The target is a protein from the Parcubacteria group, annotated as containing the C-terminal domain of transcription elongation factors GreA/GreB. Its binding site combines nonpolar side chains from helices and strands with polar and charged groups on neighboring loops.

Target sequence: MNQERKKVLLNRLGKYLVQSRENADRSQKTLQYYAEQALSSWSIAGERKHAETELKLTQGLLEKAQMIRREVTASSEASLVRVFPPCFVVIELEGNKKKENRFYFLEVGSQIPGLKMISPSSPLGQAILNKRVGEHFSCEVETATISGTIKKIE

The starting design is a helical minibinder of 87 residues: SEDEREIRRLILTLEDKFVLSGDEDEEIQREVVRIMRRIRERLKRLDRRSRRRFRRILREVLEIIAINQPNAVRLIRELLRIIERLR

Here is the predicted structure of the unmutated complex.
Amino acid sequence: MNQERKKVLLNRLGKYLVQSRENADRSQKTLQYYAEQALSSWSIAGERKHAETELKLTQGLLEKAQMIRREVTASSEASLVRVFPPCFVVIELEGNKKKENRFYFLEVGSQIPGLKMISPSSPLGQAILNKRVGEHFSCEVETATISGTIKKIE
Amino acid sequence: SEDEREIRRLILTLEDKFVLSGDEDEEIQREVVRIMRRIRERLKRLDRRSRRRFRRILREVLEIIAINQPNAVRLIRELLRIIERLR
Repeated sequence: MNQERKKVLLNRLGKYLVQSRENADRSQKTLQYYAEQALSSWSIAGERKHAETELKLTQGLLEKAQMIRREVTASSEASLVRVFPPCFVVIELEGNKKKENRFYFLEVGSQIPGLKMISPSSPLGQAILNKRVGEHFSCEVETATISGTIKKIE
Repeated sequence: SEDEREIRRLILTLEDKFVLSGDEDEEIQREVVRIMRRIRERLKRLDRRSRRRFRRILREVLEIIAINQPNAVRLIRELLRIIERLR
């Protein structure tokens, strides 16, 4: 991944990891509080179950962000000829409007606030994997078509 | 099953479209609604246990997107309504 793109991504991930860790810690404390109280009332048992669900979600988000950081940290900064994770990709979509879309291409693709990420396991990711700048890509899934051209690989 | 495999592919396509929707394209929003309706049609073909499992998976995916894309919350609520009428 290009050095500048890697630096921006790691900085954004660092901020998100702090927030994600705080969210997971808060969820854990909430669960512990209701777990200690659960035998006293039916309404506390319901709050415990909700807290368990929240902890699972916040812990999962934290773990995913840590996996992404490990992938990006381990990445080479050498120039790429072909789209291969991890990298930053610019595509131009075909359709009514030719629009540029810019995103990180990561093995562990996830939704992180303010960061666009595509993984090679998705239909779009499969279509662009190993493509060179200037190459056309296309994928169709029943009622959806995504096609365009690779504009840049960083 | 074939339906389960296609539901997984449609969910992944839905996620791809949300990444691309950062261009504020109404056509992409309509495509996402169409994808969700297609998922609903395939869910109807599954047995009740499998339908409930995929509905839970899909709800979790949409909740994560809503956390990460606050501007998409109204669209996500519409998508959730499409699948919540299934039993």

All structures and binding effects here are computed, and none is an experimental measurement. Each candidate carries a mutation in the binder and is compared with the baseline, the best design up to that point.

What does L20M do on the binder's first helix?

Prediction: It ranks far lower. L20 nestles among target L93, N101, L124 and I146, whereas the methionine candidate cannot be placed reliably on the target. Both side chains are hydrophobic, so this recess probably prefers the branched shape of leucine to a longer, more flexible chain.

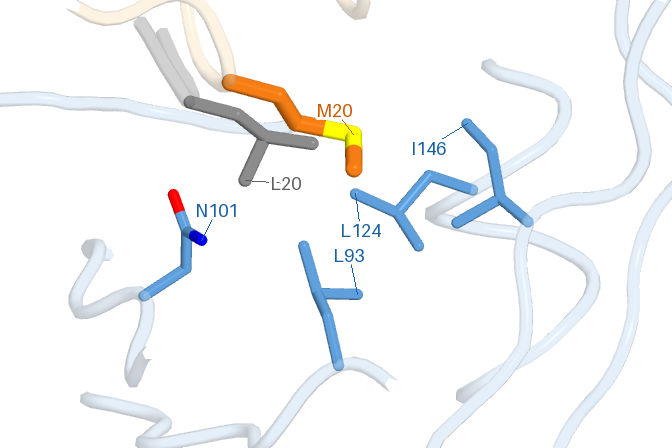
L20M is shown with target L93, N101, L124 and I146, with the old side chain gray, the new one orange and target residues blue. In every panel, a dashed line is a polar contact in that particular model; the description keeps to bonds found in a majority of the models.

How does D16Y fare, one turn earlier on that helix?

Prediction: Predicted affinity is much lower. D16 lies against target I118 and L124, and hydrogen bonds to target S122 and the backbone of L124. With tyrosine, no dependable binding mode emerges. A bulky ring is unlikely to reproduce the bonds that a short carboxylate makes here.

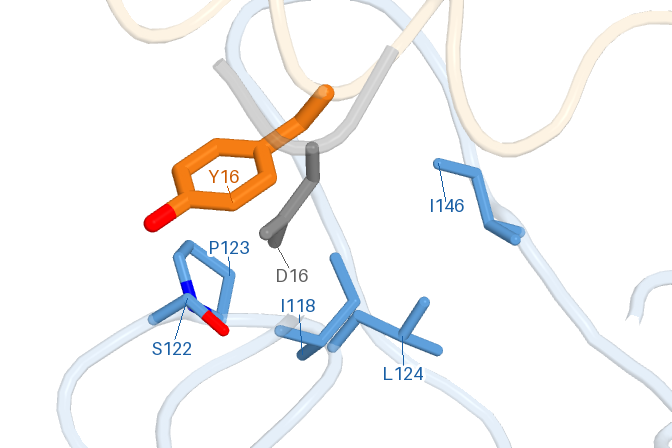
D16Y is shown with target I118, S122, P123, L124 and I146.

What follows from R38N on the second helix?

Prediction: This is a poorer predicted binder. R38 rests against target E142 and forms a salt bridge with it, while asparagine keeps no lasting contact. The shorter, neutral side chain presumably lacks both the reach and the charge for this pairing.

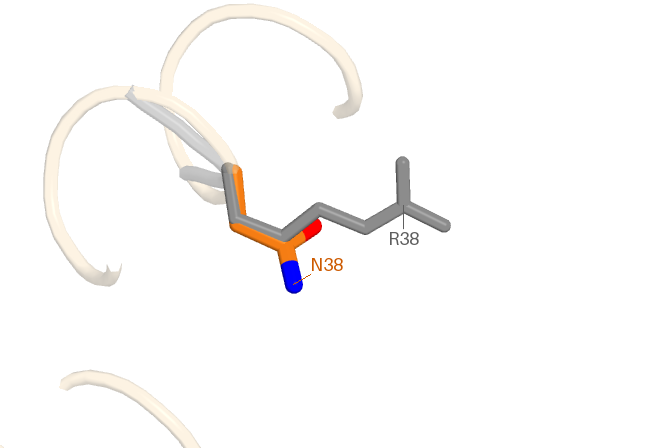
R38N is shown with the old binder overlaid on the new pose and no target residue near enough to draw.

How does the first helix respond to L10F?

Prediction: The candidate ranks much lower. L10 leans on target V141, but with phenylalanine the position of the binder becomes uncertain. The rigid ring may be too bulky for the space that leucine occupies.

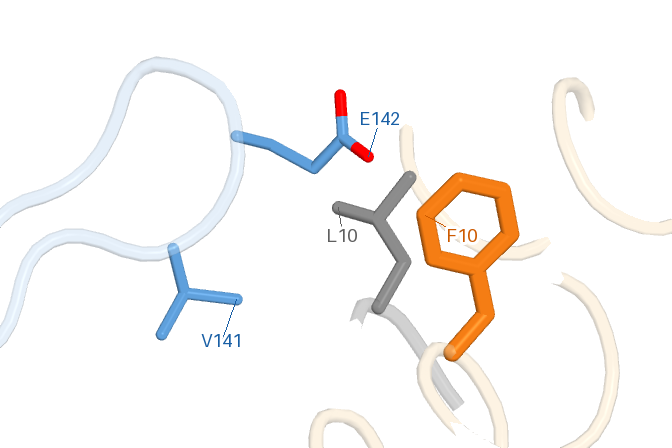
L10F is shown with target V141 and E142.

What about T13Y, in the middle of the same helix?

Prediction: This is a better predicted binder, and it becomes the baseline. T13 only grazes target P123, V141 and A144; tyrosine settles against all three and reaches I146. Its ring appears to cover a nonpolar patch that threonine leaves underfilled. Elsewhere, binder R9 gains a hydrogen bond to the backbone of target E140 and binder I65 meets target Q111. Binder L20 loses target L93, and binder R38 fits less snugly against target E142.

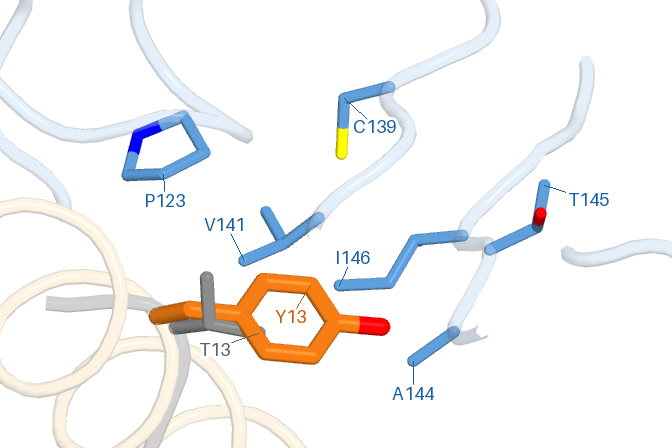
T13Y is shown with target P123, C139, V141, A144, T145 and I146.

What happens with I67E on the third helix?

Prediction: It ranks lower than the T13Y baseline. I67 touches target L57 and L61, whereas glutamate lies against target P113 instead. Other contacts rearrange too: binder I64 loses target L57, and binder V19 gains target F103. A charged group is probably a poor partner for the two leucines.

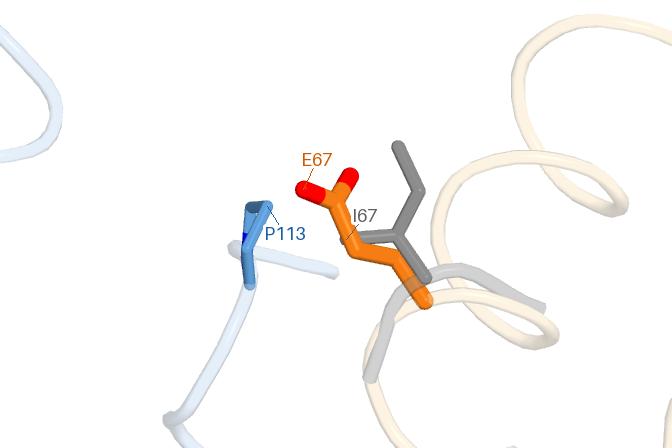
I67E is shown with target P113, with the old binder overlaid on the new pose.

Where does R37H on the second helix leave the design?

Prediction: Predicted affinity is essentially unchanged, and the baseline stays. Neither arginine nor histidine holds a persistent contact with the target, which likely explains why this position tolerates a swap when its neighbor, binder R38, does not.

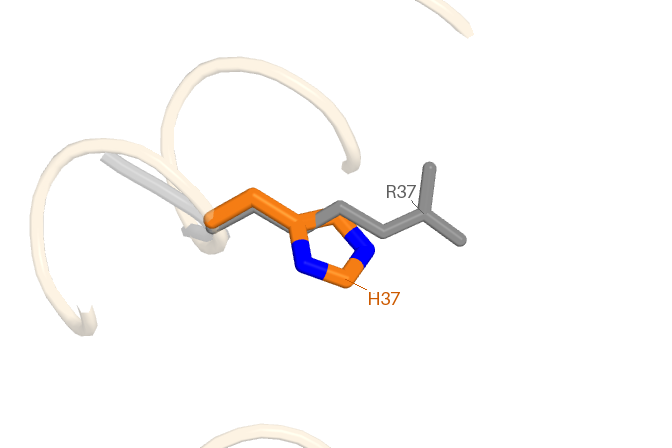
R37H is shown with no target residue near enough to draw.

How does L10I compare with the baseline?

Prediction: Predicted affinity is lower. Leucine and isoleucine both touch target V141 and E142, so the contacts do not explain the drop. Together with L10F, it suggests that this position is sensitive to shape as well as hydrophobicity.

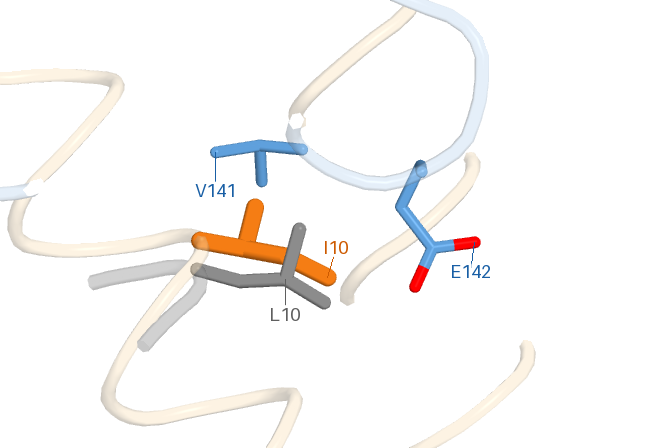
L10I is shown with target V141 and E142.

What is the effect of Y13N?

Prediction: The result is a far poorer predicted binder. Y13 spans target P123, V141, A144 and I146, and with asparagine no trustworthy arrangement of the complex remains. A small polar amide seems ill suited to this nonpolar patch.

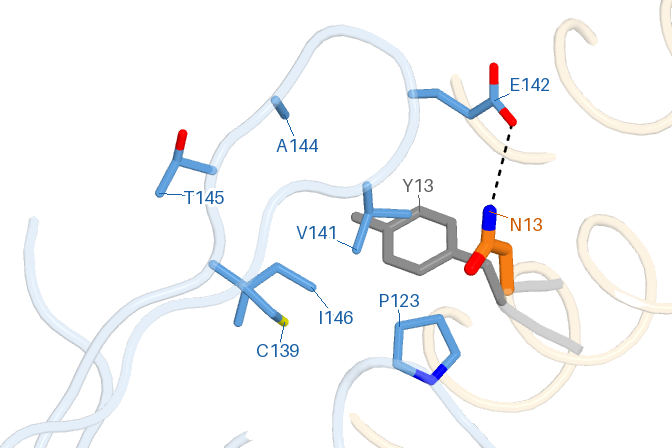
Y13N is shown with target P123, C139, V141, E142, A144, T145 and I146.

How does the third helix take E60P?

Prediction: The design ranks far lower. E60 merely brushes target L57, yet the proline candidate has no well-defined placement. Proline cannot donate a backbone hydrogen bond, so it may distort the helix that presents binder I64, I67 and N68 to the target.

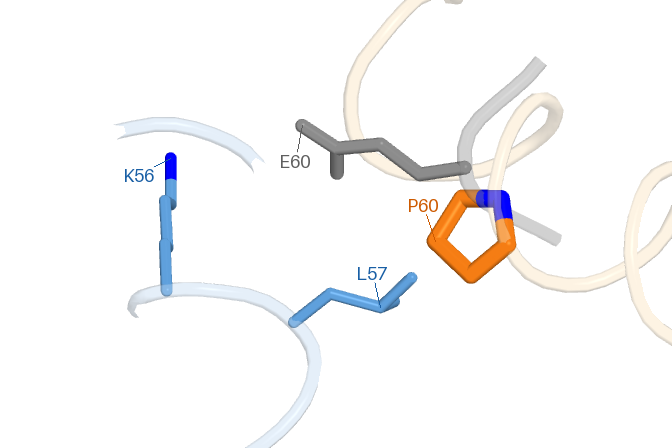
E60P is shown with target K56 and L57, with the variant overlaid on the earlier design's pose.

What comes of E6Y, near the start of the first helix?

Prediction: It ranks about level with the baseline and is not kept. E6 sits close to the like charge of target E142, while tyrosine lies against that glutamate and hydrogen bonds to it. Binder R38 also moves into closer contact with it. However, binder R42 loses its salt bridge to target E142 and binder L10 loses target V141, so gains and losses may cancel.

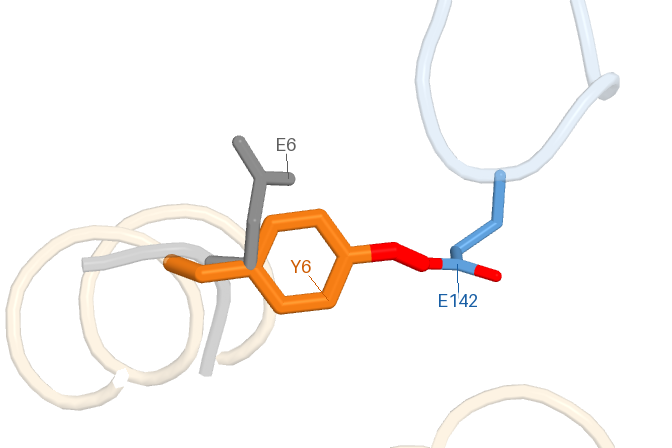
E6Y is shown with target E142.

What does the charge reversal E31K do on the second helix?

Prediction: Predicted affinity is far lower. E31 has only a glancing contact with target A144, and the lysine candidate cannot be positioned with any certainty. So faint a contact does not account for the result, though the new charge might disturb the binder's own arginine-rich structure.

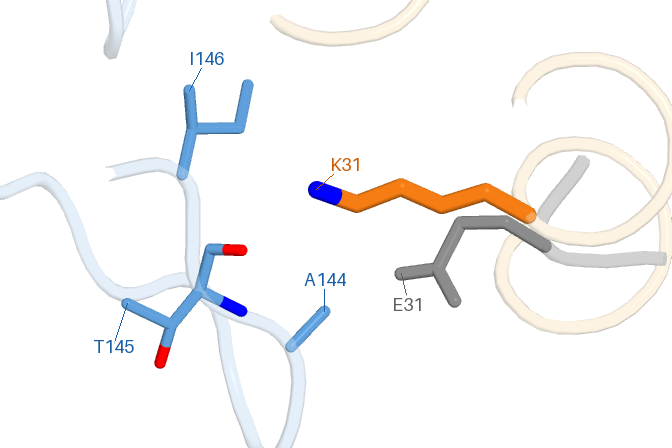
E31K is shown with target A144, T145 and I146, with the variant overlaid on the earlier design's pose.

How does Y13I turn out?

Prediction: This candidate is a much poorer predicted binder. Isoleucine keeps target P123 and V141 but gives up A144 and I146, and the binder shifts. New contacts, such as binder L12 with target S121, come with the loss of binder R9's hydrogen bond and binder L10's contacts. Threonine, asparagine and isoleucine all trail tyrosine here, suggesting that the patch rewards the reach of a broad ring.

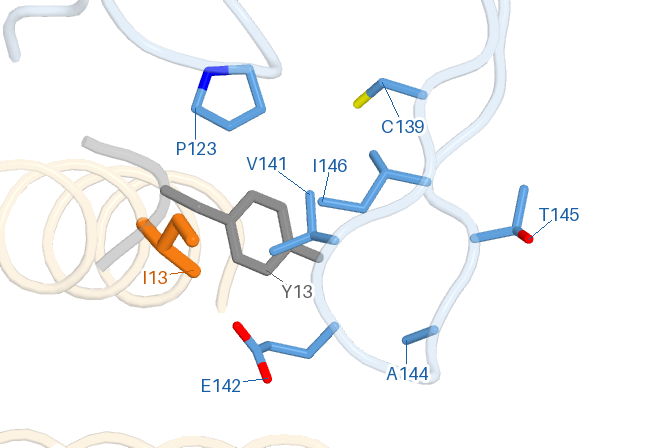
Y13I is shown with target P123, C139, V141, E142, A144, T145 and I146.

What happens with E24W, in the loop after the first helix?

Prediction: It ranks much lower. E24 makes no sustained target contact, yet tryptophan leaves the binding mode unresolved. No lost contact explains this, though the loop may favor an acidic residue near target K97 and K99.

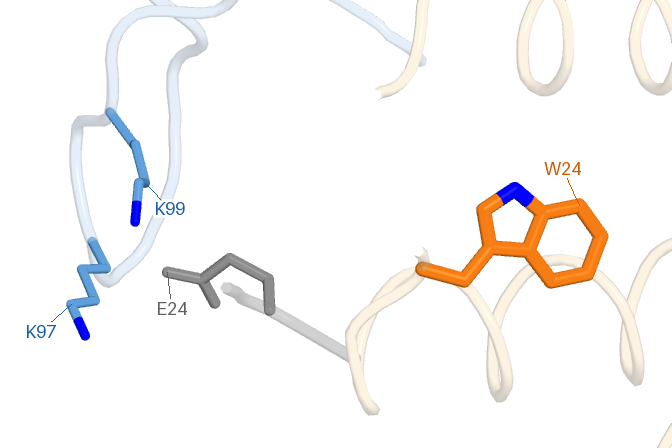
E24W is shown with target K97 and K99, with the variant overlaid on the earlier design's pose.

How does R9N on the first helix compare?

Prediction: Predicted affinity is lower. R9 lies along target P123 and V141 and hydrogen bonds to the backbone of target E140. Asparagine only skims the first two and loses the bond, probably because it is too short.

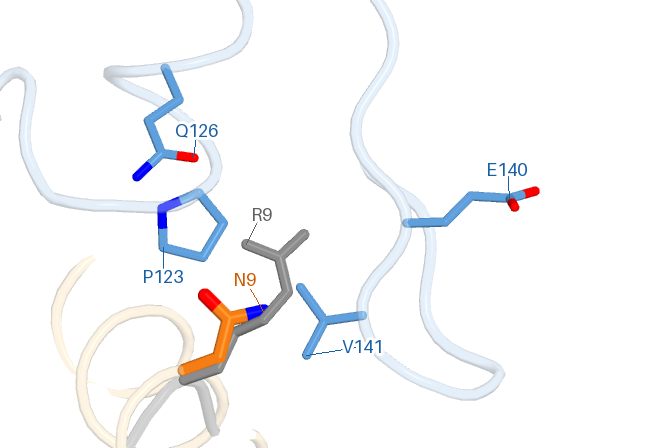
R9N is shown with target P123, Q126, E140 and V141.

What does K17L bring to the same helix?

Prediction: It ranks higher and becomes the baseline. K17 rests on target I146, which leucine hardly reaches, so direct contact does not explain the gain. Binder Y13 now meets target C139 and leaves A144, while binder L10 loses target V141. Removing a charge beside the nonpolar patch, or reseating the tyrosine, may be what helps.

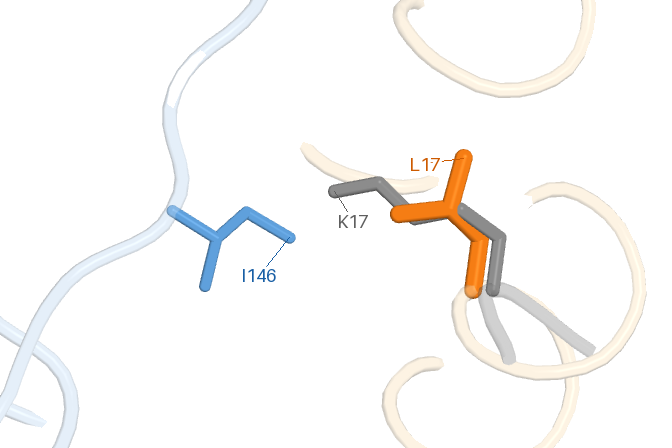
K17L is shown with target I146.

The best design overall is T13Y+K17L, a far better predicted binder than the start, with a confidently modelled interface.

Final sequence: SEDEREIRRLILYLEDLFVLSGDEDEEIQREVVRIMRRIRERLKRLDRRSRRRFRRILREVLEIIAINQPNAVRLIRELLRIIERLR

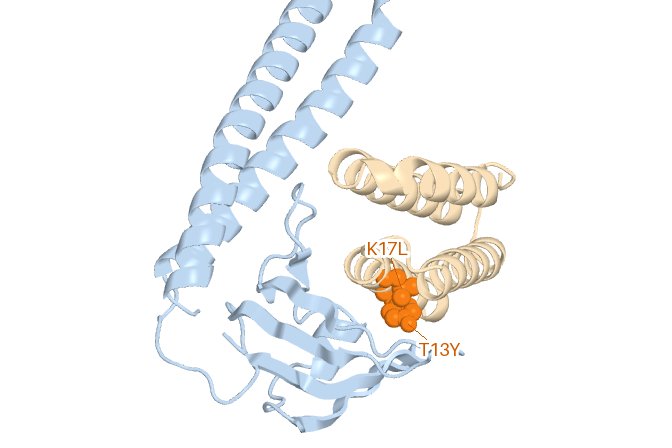
The final complex is shown with the target pale blue, the binder pale orange and the side chains that differ from the start as orange spheres.

The predictions favor an interface centered on the binder's first helix. Tyrosine at 13 covers target P123, C139, V141 and I146, and aspartate at 16 hydrogen bonds to target S122 and the L124 backbone. Leucine is preferred to the alternatives tried at binder positions 10, 17 and 20.

Around that center, the predictions favor long arginines at binder 9 and 38, reaching the backbone of target E140 and the charge of target E142, and a hydrophobic residue at binder 67, facing target L57 and L61. They argue against bulky rings at binder 10, 16 and 24, smaller side chains at 13, lysine at 31 and proline at 60, even where the original residue makes little contact with the target.